# Mutations of a minibinder against a vertebrate glutaredoxin-like protein

The target is a vertebrate glutaredoxin-like protein, or possibly one domain of it. The binding site runs along its hydrophobic N-terminal helix and continues over neighbouring strands and loops. The binder is a helical protein of 88 residues.

Target sequence: TTFSPSDLKNFLIYTLTLFLSNFNICFNKPCPLCDEAKEVLEPYKKRFILQEVDITLPENSGWYDKYKYDIPVFHFNGKFLMKHRVDIQKFEDRLRKLELQSEGSQ

Starting binder sequence: NNMVLSPKQIAAIVRILALMVKLIKKKLAIMAKSGMSKSEKKQMKKQMRKAVKAGAKVVKQLSKEKLITKDQLKTARKDVAEGKRLAQ

Here is the predicted structure of the unmutated complex.
Amino acid sequence: TTFSPSDLKNFLIYTLTLFLSNFNICFNKPCPLCDEAKEVLEPYKKRFILQEVDITLPENSGWYDKYKYDIPVFHFNGKFLMKHRVDIQKFEDRLRKLELQSEGSQ
Amino acid sequence: NNMVLSPKQIAAIVRILALMVKLIKKKLAIMAKSGMSKSEKKQMKKQMRKAVKAGAKVVKQLSKEKLITKDQLKTARKDVAEGKRLAQ
Repeated sequence: TTFSPSDLKNFLIYTLTLFLSNFNICFNKPCPLCDEAKEVLEPYKKRFILQEVDITLPENSGWYDKYKYDIPVFHFNGKFLMKHRVDIQKFEDRLRKLELQSEGSQ
Repeated sequence: NNMVLSPKQIAAIVRILALMVKLIKKKLAIMAKSGMSKSEKKQMKKQMRKAVKAGAKVVKQLSKEKLITKDQLKTARKDVAEGKRLAQ
């Protein structure tokens, strides 16, 4: 019998990804403020999943009308957090709350 | 040569499969909230499907382990099936 270490590793990694919260950057190119945000958040990169949402793409058309003057917009797990520039304290507070909710579920 | 699993490792994998299902349910609750975009929902569904697919591969291999109990294997298979249903 043989048990693949790589299959186990992938399962563990993908399951851990389900534990992490999704942080979304909603943007239109070019986005220098998006680049700044990613740099500021680099120390936290292993604690969340980054998703960049280009609001000009057809599948995001509702977002374009809503956010085109407020970009970039930052959501955590689909909930608005802040816009334009990252407030590290606000990011860290929300991240900690989400992490506690994942660990302490009833 | 692949790895040989101890009883403790087998038990841990079965527990992590159950954890996977619990985490999928939490993600589904998040997706049900108003205001989440199609792209955000798509990303979360993709994450769920990747975990379930990987879990299914692991359970297929667990079925060949001499040290797994009938109850452990039944639980593992039930959890993968539930994960597949939820991530669909």

All structures and effects reported here come from computation, not measurement. Mutations always refer to the binder, and the residues they contact belong to the target. Each mutant is compared with the parent sequence, the best design so far, and its mutations are carried forward only where stated.

## The target's N-terminal helix and Trp63 patch

Ile16Arg replaces a residue of the binder's first helix that packs against target Phe11, Leu12 and Thr15. The mutant is predicted to come out level with the parent sequence. Arginine keeps this packing and hydrogen-bonds to the Leu12 backbone, so its long aliphatic stem probably substitutes for isoleucine.

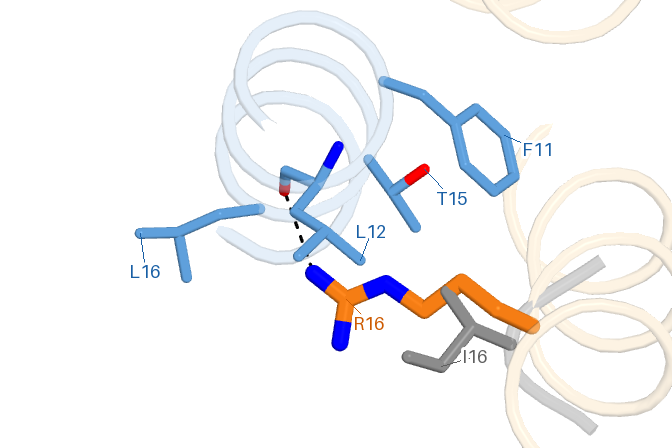
Ile16Arg beside target Phe11, Leu12 and Thr15, with the old side chain in gray, the new one in orange and target residues in blue. Dashes in these pictures mark polar contacts in a single prediction; the discussion ignores those that don't recur across predictions.

Glu40Asp, Ala54Lys and Leu62Met all lie in the second helix. Glu40 hydrogen-bonds to target Asn24 and His75 and packs on Trp63, Ala54 meets Phe11 and Tyr14, and Leu62 rests on Phe3. Modelled against the target, this mutant loses affinity. The shorter Asp40 keeps Asn24 and meets Gln51 but leaves His75 and Trp63, while Met62 only grazes Phe3. Lost aromatic packing may outweigh the new salt bridge from Lys54 to target Asp7, although no mutation is isolated.

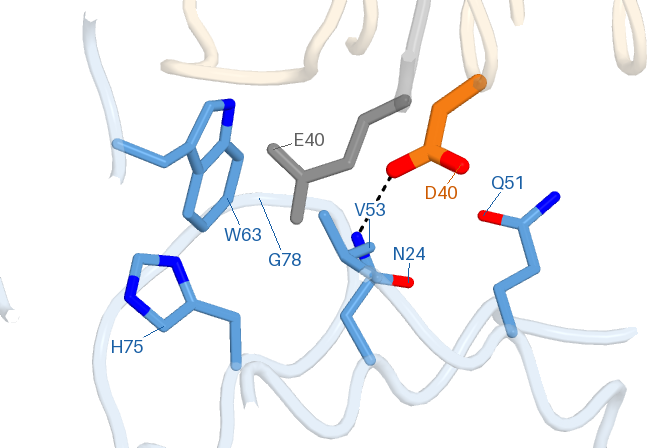
Glu40Asp with target Asn24, Gln51, Trp63 and His75.

Leu5Asn alters an N-terminal loop residue that packs on target Phe3. The computed interface becomes neither stronger nor weaker. Asn5 only brushes Thr1 and Thr2, and binder Met3 loses its hold on Phe3, but binder Ile13 now packs on that ring and may compensate.

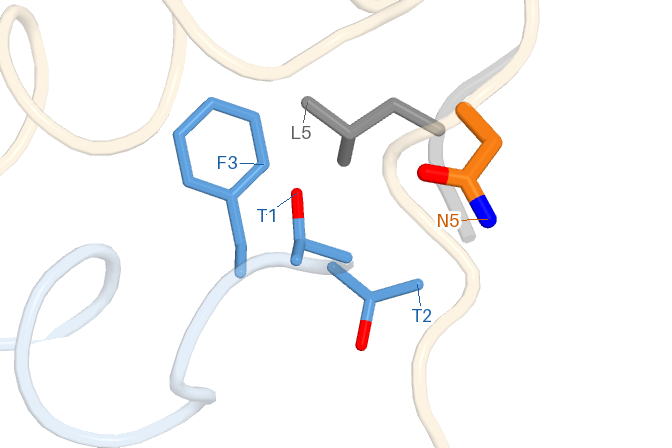
Leu5Asn near target Thr1, Thr2 and Phe3.

The next mutant combines Asn1Ser, Lys26Arg and Glu40Met. Asn1 has no steady contact, Lys26 reaches the target's Ser102 backbone and Ser105, and Glu40 sits among Asn24, Trp63 and His75. With these mutations, predicted engagement is enhanced, and the mutant becomes the parent sequence. Ser1 stays free, while Arg26 bonds to and packs on Ser102. Met40 gives up glutamate's side-chain hydrogen bonds but packs on Asn24, Gln51, Val53 and Trp63. An uncharged chain plausibly suits this partly hydrophobic patch, though the credit cannot be divided.

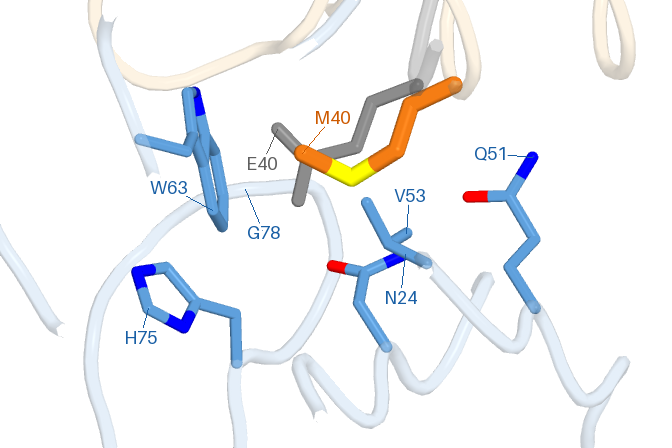
Glu40Met with target Asn24, Gln51, Val53 and Trp63.

## The surface around target Phe3, Asp7 and Phe11

Ile16Arg is combined with Lys57Arg and Gln61Arg. Ile16 packs on target Phe11 and Leu12, Lys57 lies against Asp7, and Gln61 packs on Phe3 while hydrogen-bonding to Asp7 and the Ser4 backbone. Binding is expected to be unaltered. Arg16 adds hydrogen bonds to Leu12 and Thr15, Arg57 withdraws from Asp7, and Arg61 forms a salt bridge with Asp7 but leaves Phe3 and Ser4. These exchanges may cancel.

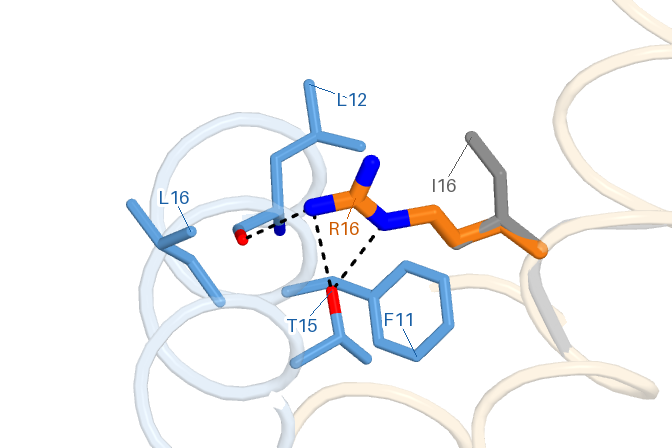
Ile16Arg with target Phe11, Leu12 and Thr15.

Ile13Val shortens a first-helix side chain that packs on target Leu8. The modelled binder grips about as tightly as the parent sequence. Valine makes only glancing contact with Leu8 and Phe11, suggesting that close packing here contributes little.

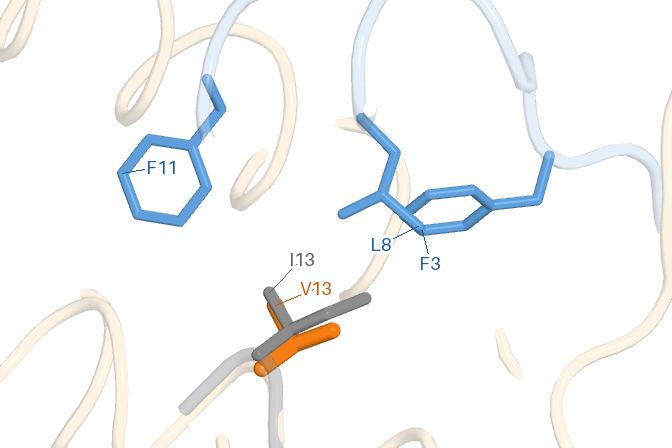
Ile13Val near target Leu8 and Phe11.

Gln61Arg alone replaces the glutamine that contacts target Phe3, Ser4 and Asp7. By prediction, it comes out even with the parent sequence. Arginine keeps Phe3, bonds to the Thr2 backbone and forms a salt bridge with Asp7. Charge pairing apparently offers no advantage over the original hydrogen bonds.

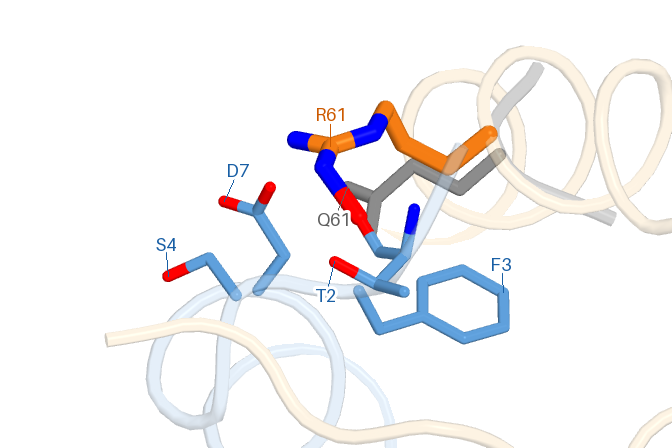
Gln61Arg with target Thr2, Phe3, Ser4 and Asp7.

Met20Asp, Ser39Asp, Lys50Ile and Gln61Met are made together. Met20 lightly touches target Phe11, Thr15 and Leu18, and Ser39 skims Val53, Glu59 and Asn60. Lys50 packs on Tyr14, while Gln61 has its contacts with Phe3, Ser4 and Asp7. The mutant shows no change in computed affinity. Asp20 bonds to Thr15, and Asp39 bonds to Asn60 but approaches the like-charged Glu59. Ile50 and Met61 retain the aromatic packing. The hydrogen bonds of Gln61 seem dispensable, perhaps because binder Lys57 now pairs with Asp7.

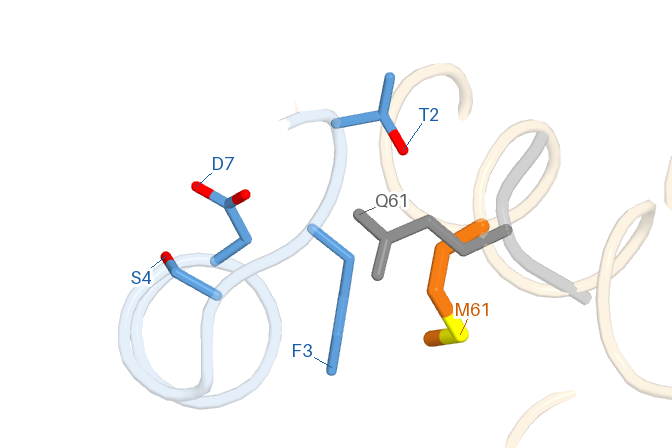
Gln61Met with target Phe3, Ser4 and Asp7.

## The target's Asn60 loop and the flanks of its helix

Gly35Val and Ser37Asn, in the loop between the binder's first two helices, accompany Met44Asn and Gln61Phe. Gly35 skims target Trp63 and Gly78, Ser37 bonds to Asn60 and packs on Trp63, Met44 grazes Asn22 and Gln51, and Gln61 contacts Phe3, Ser4 and Asp7. The predicted interface is about as strong as before. Val35 stays marginal, Asn37 packs without the Asn60 bond, and Phe61 keeps only Phe3. New hydrogen bonds from Asn44 to Asn22 and Gln51 may offset those lost.

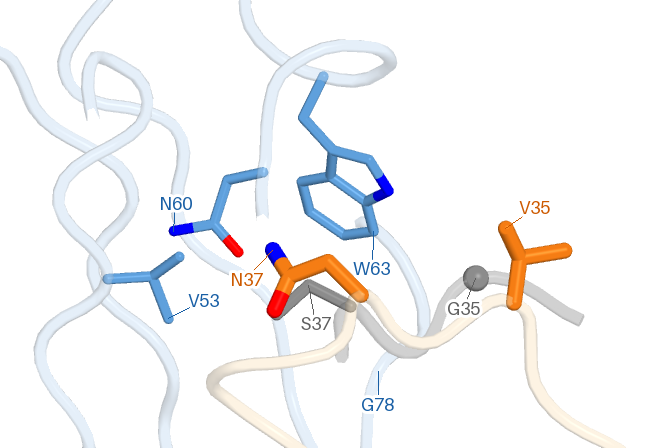
Ser37Asn and Gly35Val near target Asn60, Trp63 and Gly78.

Ser39Gln lengthens a residue early in the second helix that scarcely reaches target Val53, Glu59 and Asn60. Modelled engagement is preserved. Glutamine hydrogen-bonds to Asn60 and the Glu52 backbone, but such bonds may merely replace bonds to water.

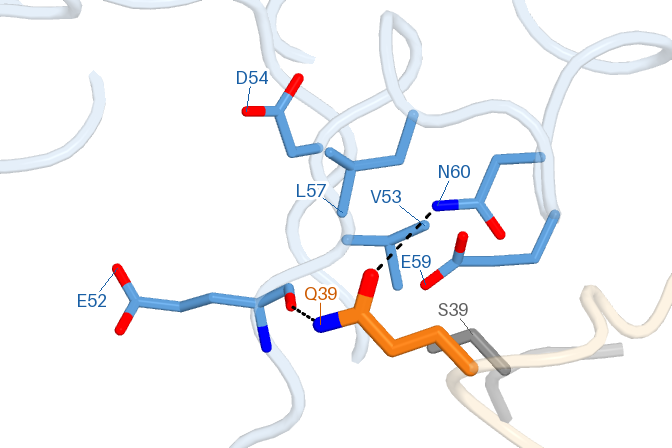
Ser39Gln with target Glu52, Val53, Glu59 and Asn60.

Ile16Arg is made alone in the current parent sequence, where isoleucine packs on target Phe11 and Leu12. Expected binding is unchanged. Arginine keeps both contacts, reaches Thr15 and bonds to the Leu12 backbone, again suggesting that its stem supplies adequate packing.

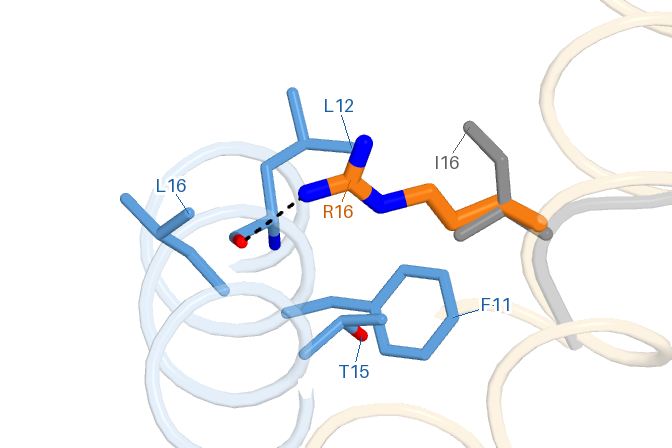
Ile16Arg against target Phe11, Leu12 and Thr15.

Ile13Phe, Ala51Gln and Glu65Leu change residues along the target's helix and N-terminus. Ile13 packs on target Leu8, Ala51 sits against Tyr14 and Leu18, and Glu65 grazes Phe3. The binder is predicted to grip more loosely than the parent sequence. Each replacement adds contacts: Phe13 with Phe11, Gln51 with Thr15, and Leu65 with Thr2 and Phe3. However, binder Val58 shifts from Phe3 and Phe11 to Asp7 and Leu8. Extra bulk at position 13 or 51 may displace the second helix, though neither is tested alone.

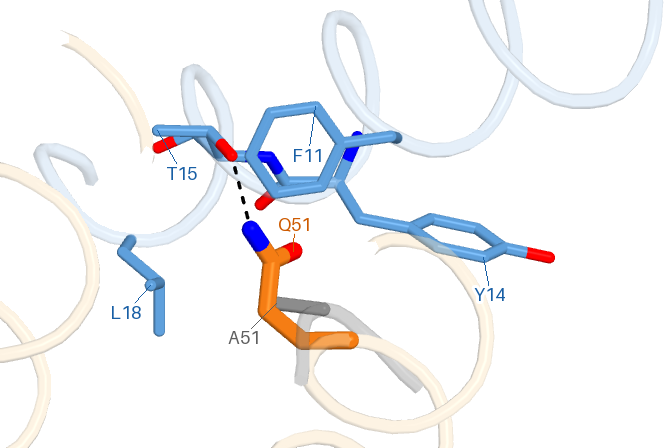
Ala51Gln with target Tyr14, Thr15 and Leu18.

Ser39Gln and Gln61Arg are combined with Ser63Lys. Ser39 lies loosely by target Val53, Glu59 and Asn60, Gln61 contacts Phe3, Ser4 and Asp7, and Ser63 has no steady partner. The mutant comes out level with the parent sequence in the model. Gln39 again bonds to Glu52 and Asn60, Arg61 only packs on Phe3, and Lys63 stays free. The result agrees with the single mutants at 39 and 61.

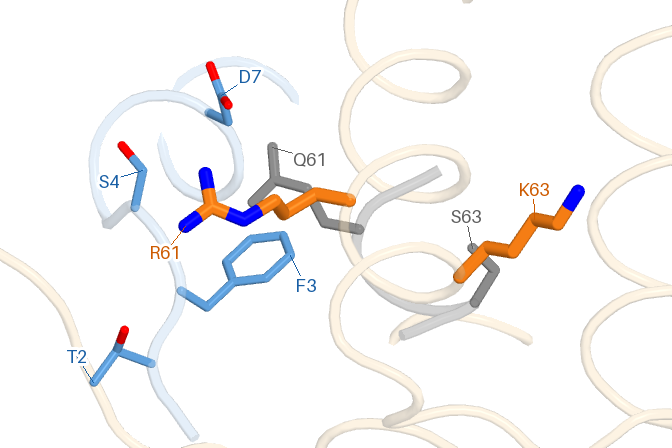
Gln61Arg and Ser63Lys, shown with target Thr2, Phe3, Ser4 and Asp7.

Lys38Ser removes a positive charge that lies loosely beside target Glu59. No change in affinity is predicted. Serine only brushes Glu59 and Asn60, and the lysine had no salt bridge to lose, which probably explains the tolerance.

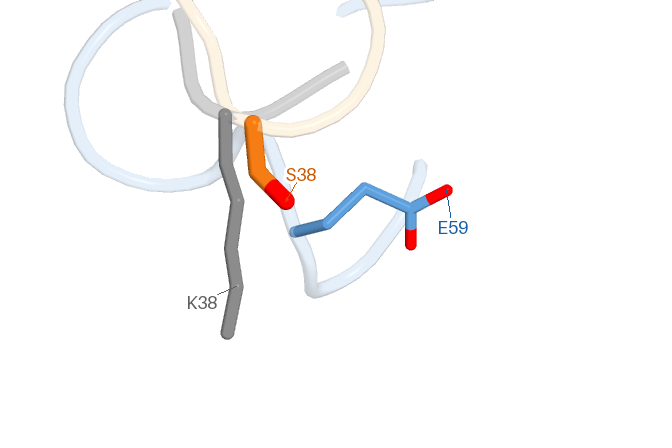
Lys38Ser beside target Glu59.

Ser34Thr, Gly35Asn, Ser39Gln and Lys78Arg form the next mutant. Ser34 grazes target Gly78, Gly35 skims Trp63 and Gly78, Ser39 lies near Val53, Glu59 and Asn60, and Lys78, in the third helix, has no steady contact. The computed interface becomes stronger, and this mutant is the new parent sequence. Thr34 packs on Gly78 and bonds to the Asn77 backbone, while Gln39 bonds to Glu52 and Asn60 and packs on Glu59. Asn35 stays marginal and Arg78 free. Binder Ser37 and Lys38 also gain contacts with Asn60 and Glu59. Since Ser39Gln alone is neutral, the gain may reflect better seating of the whole loop.

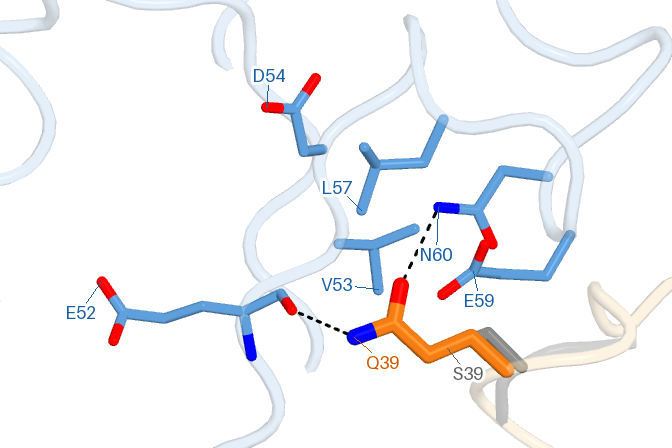
Ser39Gln among target Glu52, Val53, Glu59 and Asn60.

## The region around target Tyr14, Leu18 and Phe19

Met48Asn replaces a second-helix residue in only glancing contact with target Leu18. Predicted engagement is enhanced, and the mutation joins the parent sequence. Asparagine is equally remote from Leu18, so its own contacts do not explain the gain. Binder Ile16, Ile24 and Gln39 gain packing on Thr15, Leu18 and Val53, respectively, while Thr34 and Gln43 lose hydrogen bonds. A small shift of the helices may be responsible.

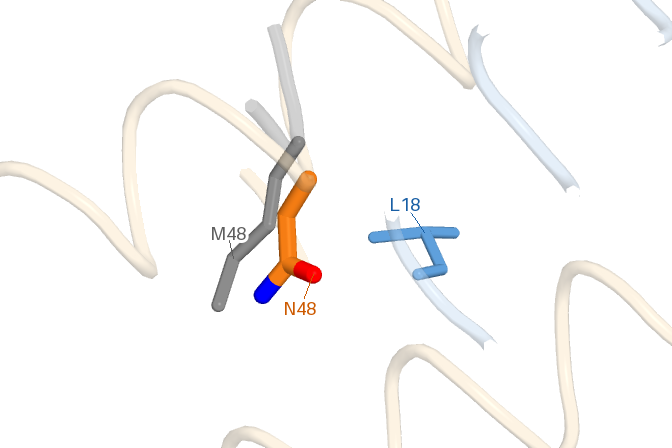
Met48Asn near target Leu18.

Leu5Lys, Leu19Val, Lys22Leu and Gln47Glu are introduced together. Leu5 packs on target Phe3, Leu19 has no steady contact, Lys22 skims Ser105 and Gln106, and Gln47 packs on Thr17 and bonds to Asn22. Binding is expected to stay as it is. Lys5 retains Phe3, Val19 meets Phe19, Leu22 is free, and Glu47 moves to Ile49. The lost contacts appear minor or are compensated.

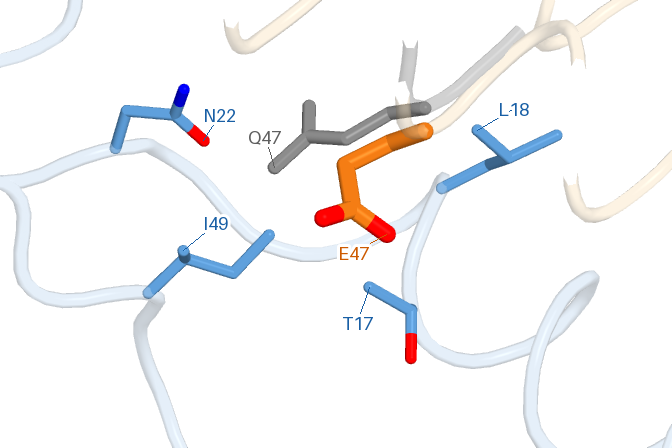
Gln47Glu with target Thr17, Asn22 and Ile49.

Leu23Thr and Lys27Pro, in the first helix, accompany Gln43Met and Asn48Asp. Leu23 packs on target Leu18 and Phe19, and Lys27 packs on Leu18 and bonds to the Leu20 backbone. Gln43 rests on Gln51, and Asn48 grazes Leu18. The modelled binder grips far more loosely than the parent sequence. Thr23 loses Phe19, Pro27 has no steady contact, and binder Met20, Arg26 and Ile30 lose packing on Phe11, Gln101 and Asn77. Met43 and Asp48 keep the previous contacts. Proline lacks the amide hydrogen that a helix needs, so distortion of the first helix is a likely cause, although the mutations are not separated.

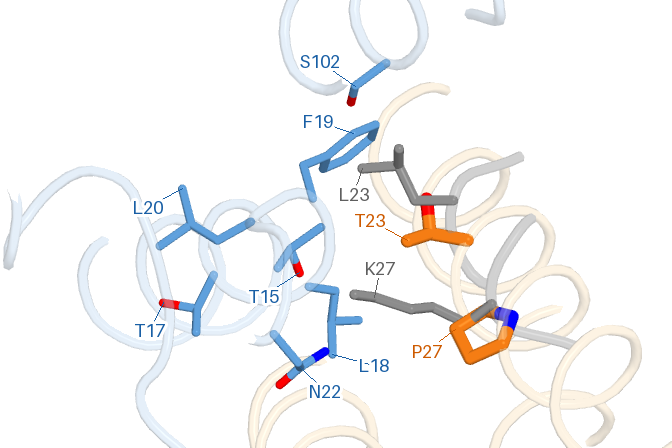
Leu23Thr and Lys27Pro with target Leu18, Phe19 and Leu20.

Leu19Asn, Lys38Leu and Ala54Thr change a residue with no steady contact, one packed on target Glu59, and one against Phe11 and Tyr14, respectively. The mutant is predicted to come out level with the parent sequence. Asn19 reaches Gln106, Leu38 keeps Glu59 and adds a backbone hydrogen bond, and Thr54 adds Asn10 to its aromatic partners. Position 54 apparently has room for a modest increase in size.

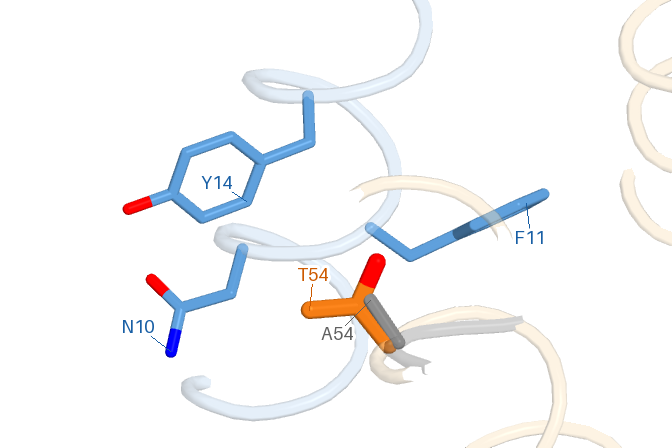
Ala54Thr with target Asn10, Phe11 and Tyr14.

## The interface as a whole

The best design carries Asn1Ser, Lys26Arg, Ser34Thr, Gly35Asn, Ser39Gln, Glu40Met, Met48Asn and Lys78Arg. It is predicted to bind far better than the starting design, and its interface is modelled with confidence.

Final binder sequence: SNMVLSPKQIAAIVRILALMVKLIKRKLAIMAKTNMSKQMKKQMKKQNRKAVKAGAKVVKQLSKEKLITKDQLKTARRDVAEGKRLAQ

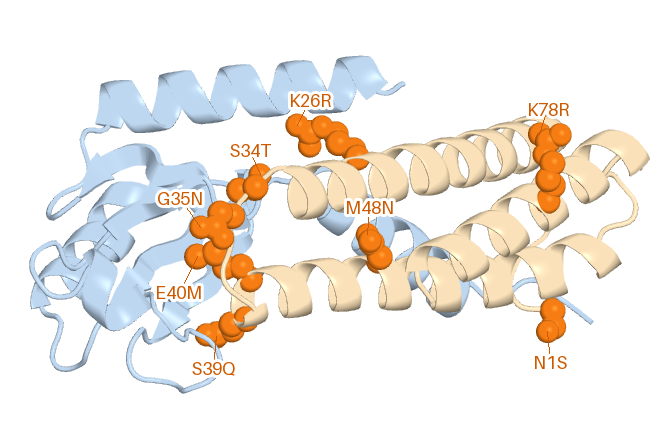
The final complex, with the target in pale blue, the binder in pale orange and side chains that differ from the start as orange spheres.

The predictions favor nonpolar packing along target Phe3, Phe11, Tyr14, Leu18 and Phe19. Binder Ile16, Leu17, Leu23, Ile24, Val58 and Leu62 supply much of it, with small residues at 51 and 54 and Lys27 reaching the target's Leu20 backbone. Beyond that helix, they favor Met40 against target Val53 and Trp63, Arg26 bonding to Gln101 and Ser102, and Thr34 and Gln39 against the target's loops, all gained in combinations. Asparagine in place of Met48 is the only mutation shown to help on its own.

Binder positions 5, 16, 38 and 61 tolerate quite different side chains, and added hydrogen bonds or salt bridges at 16, 39 or 61 bring no predicted benefit by themselves. The features to avoid are inferred from combined mutants: proline within the first helix, shorter side chains at 23 or 40, loss of Leu62 packing, and bulky residues at 13, 51 or 54 that may crowd the target's helix.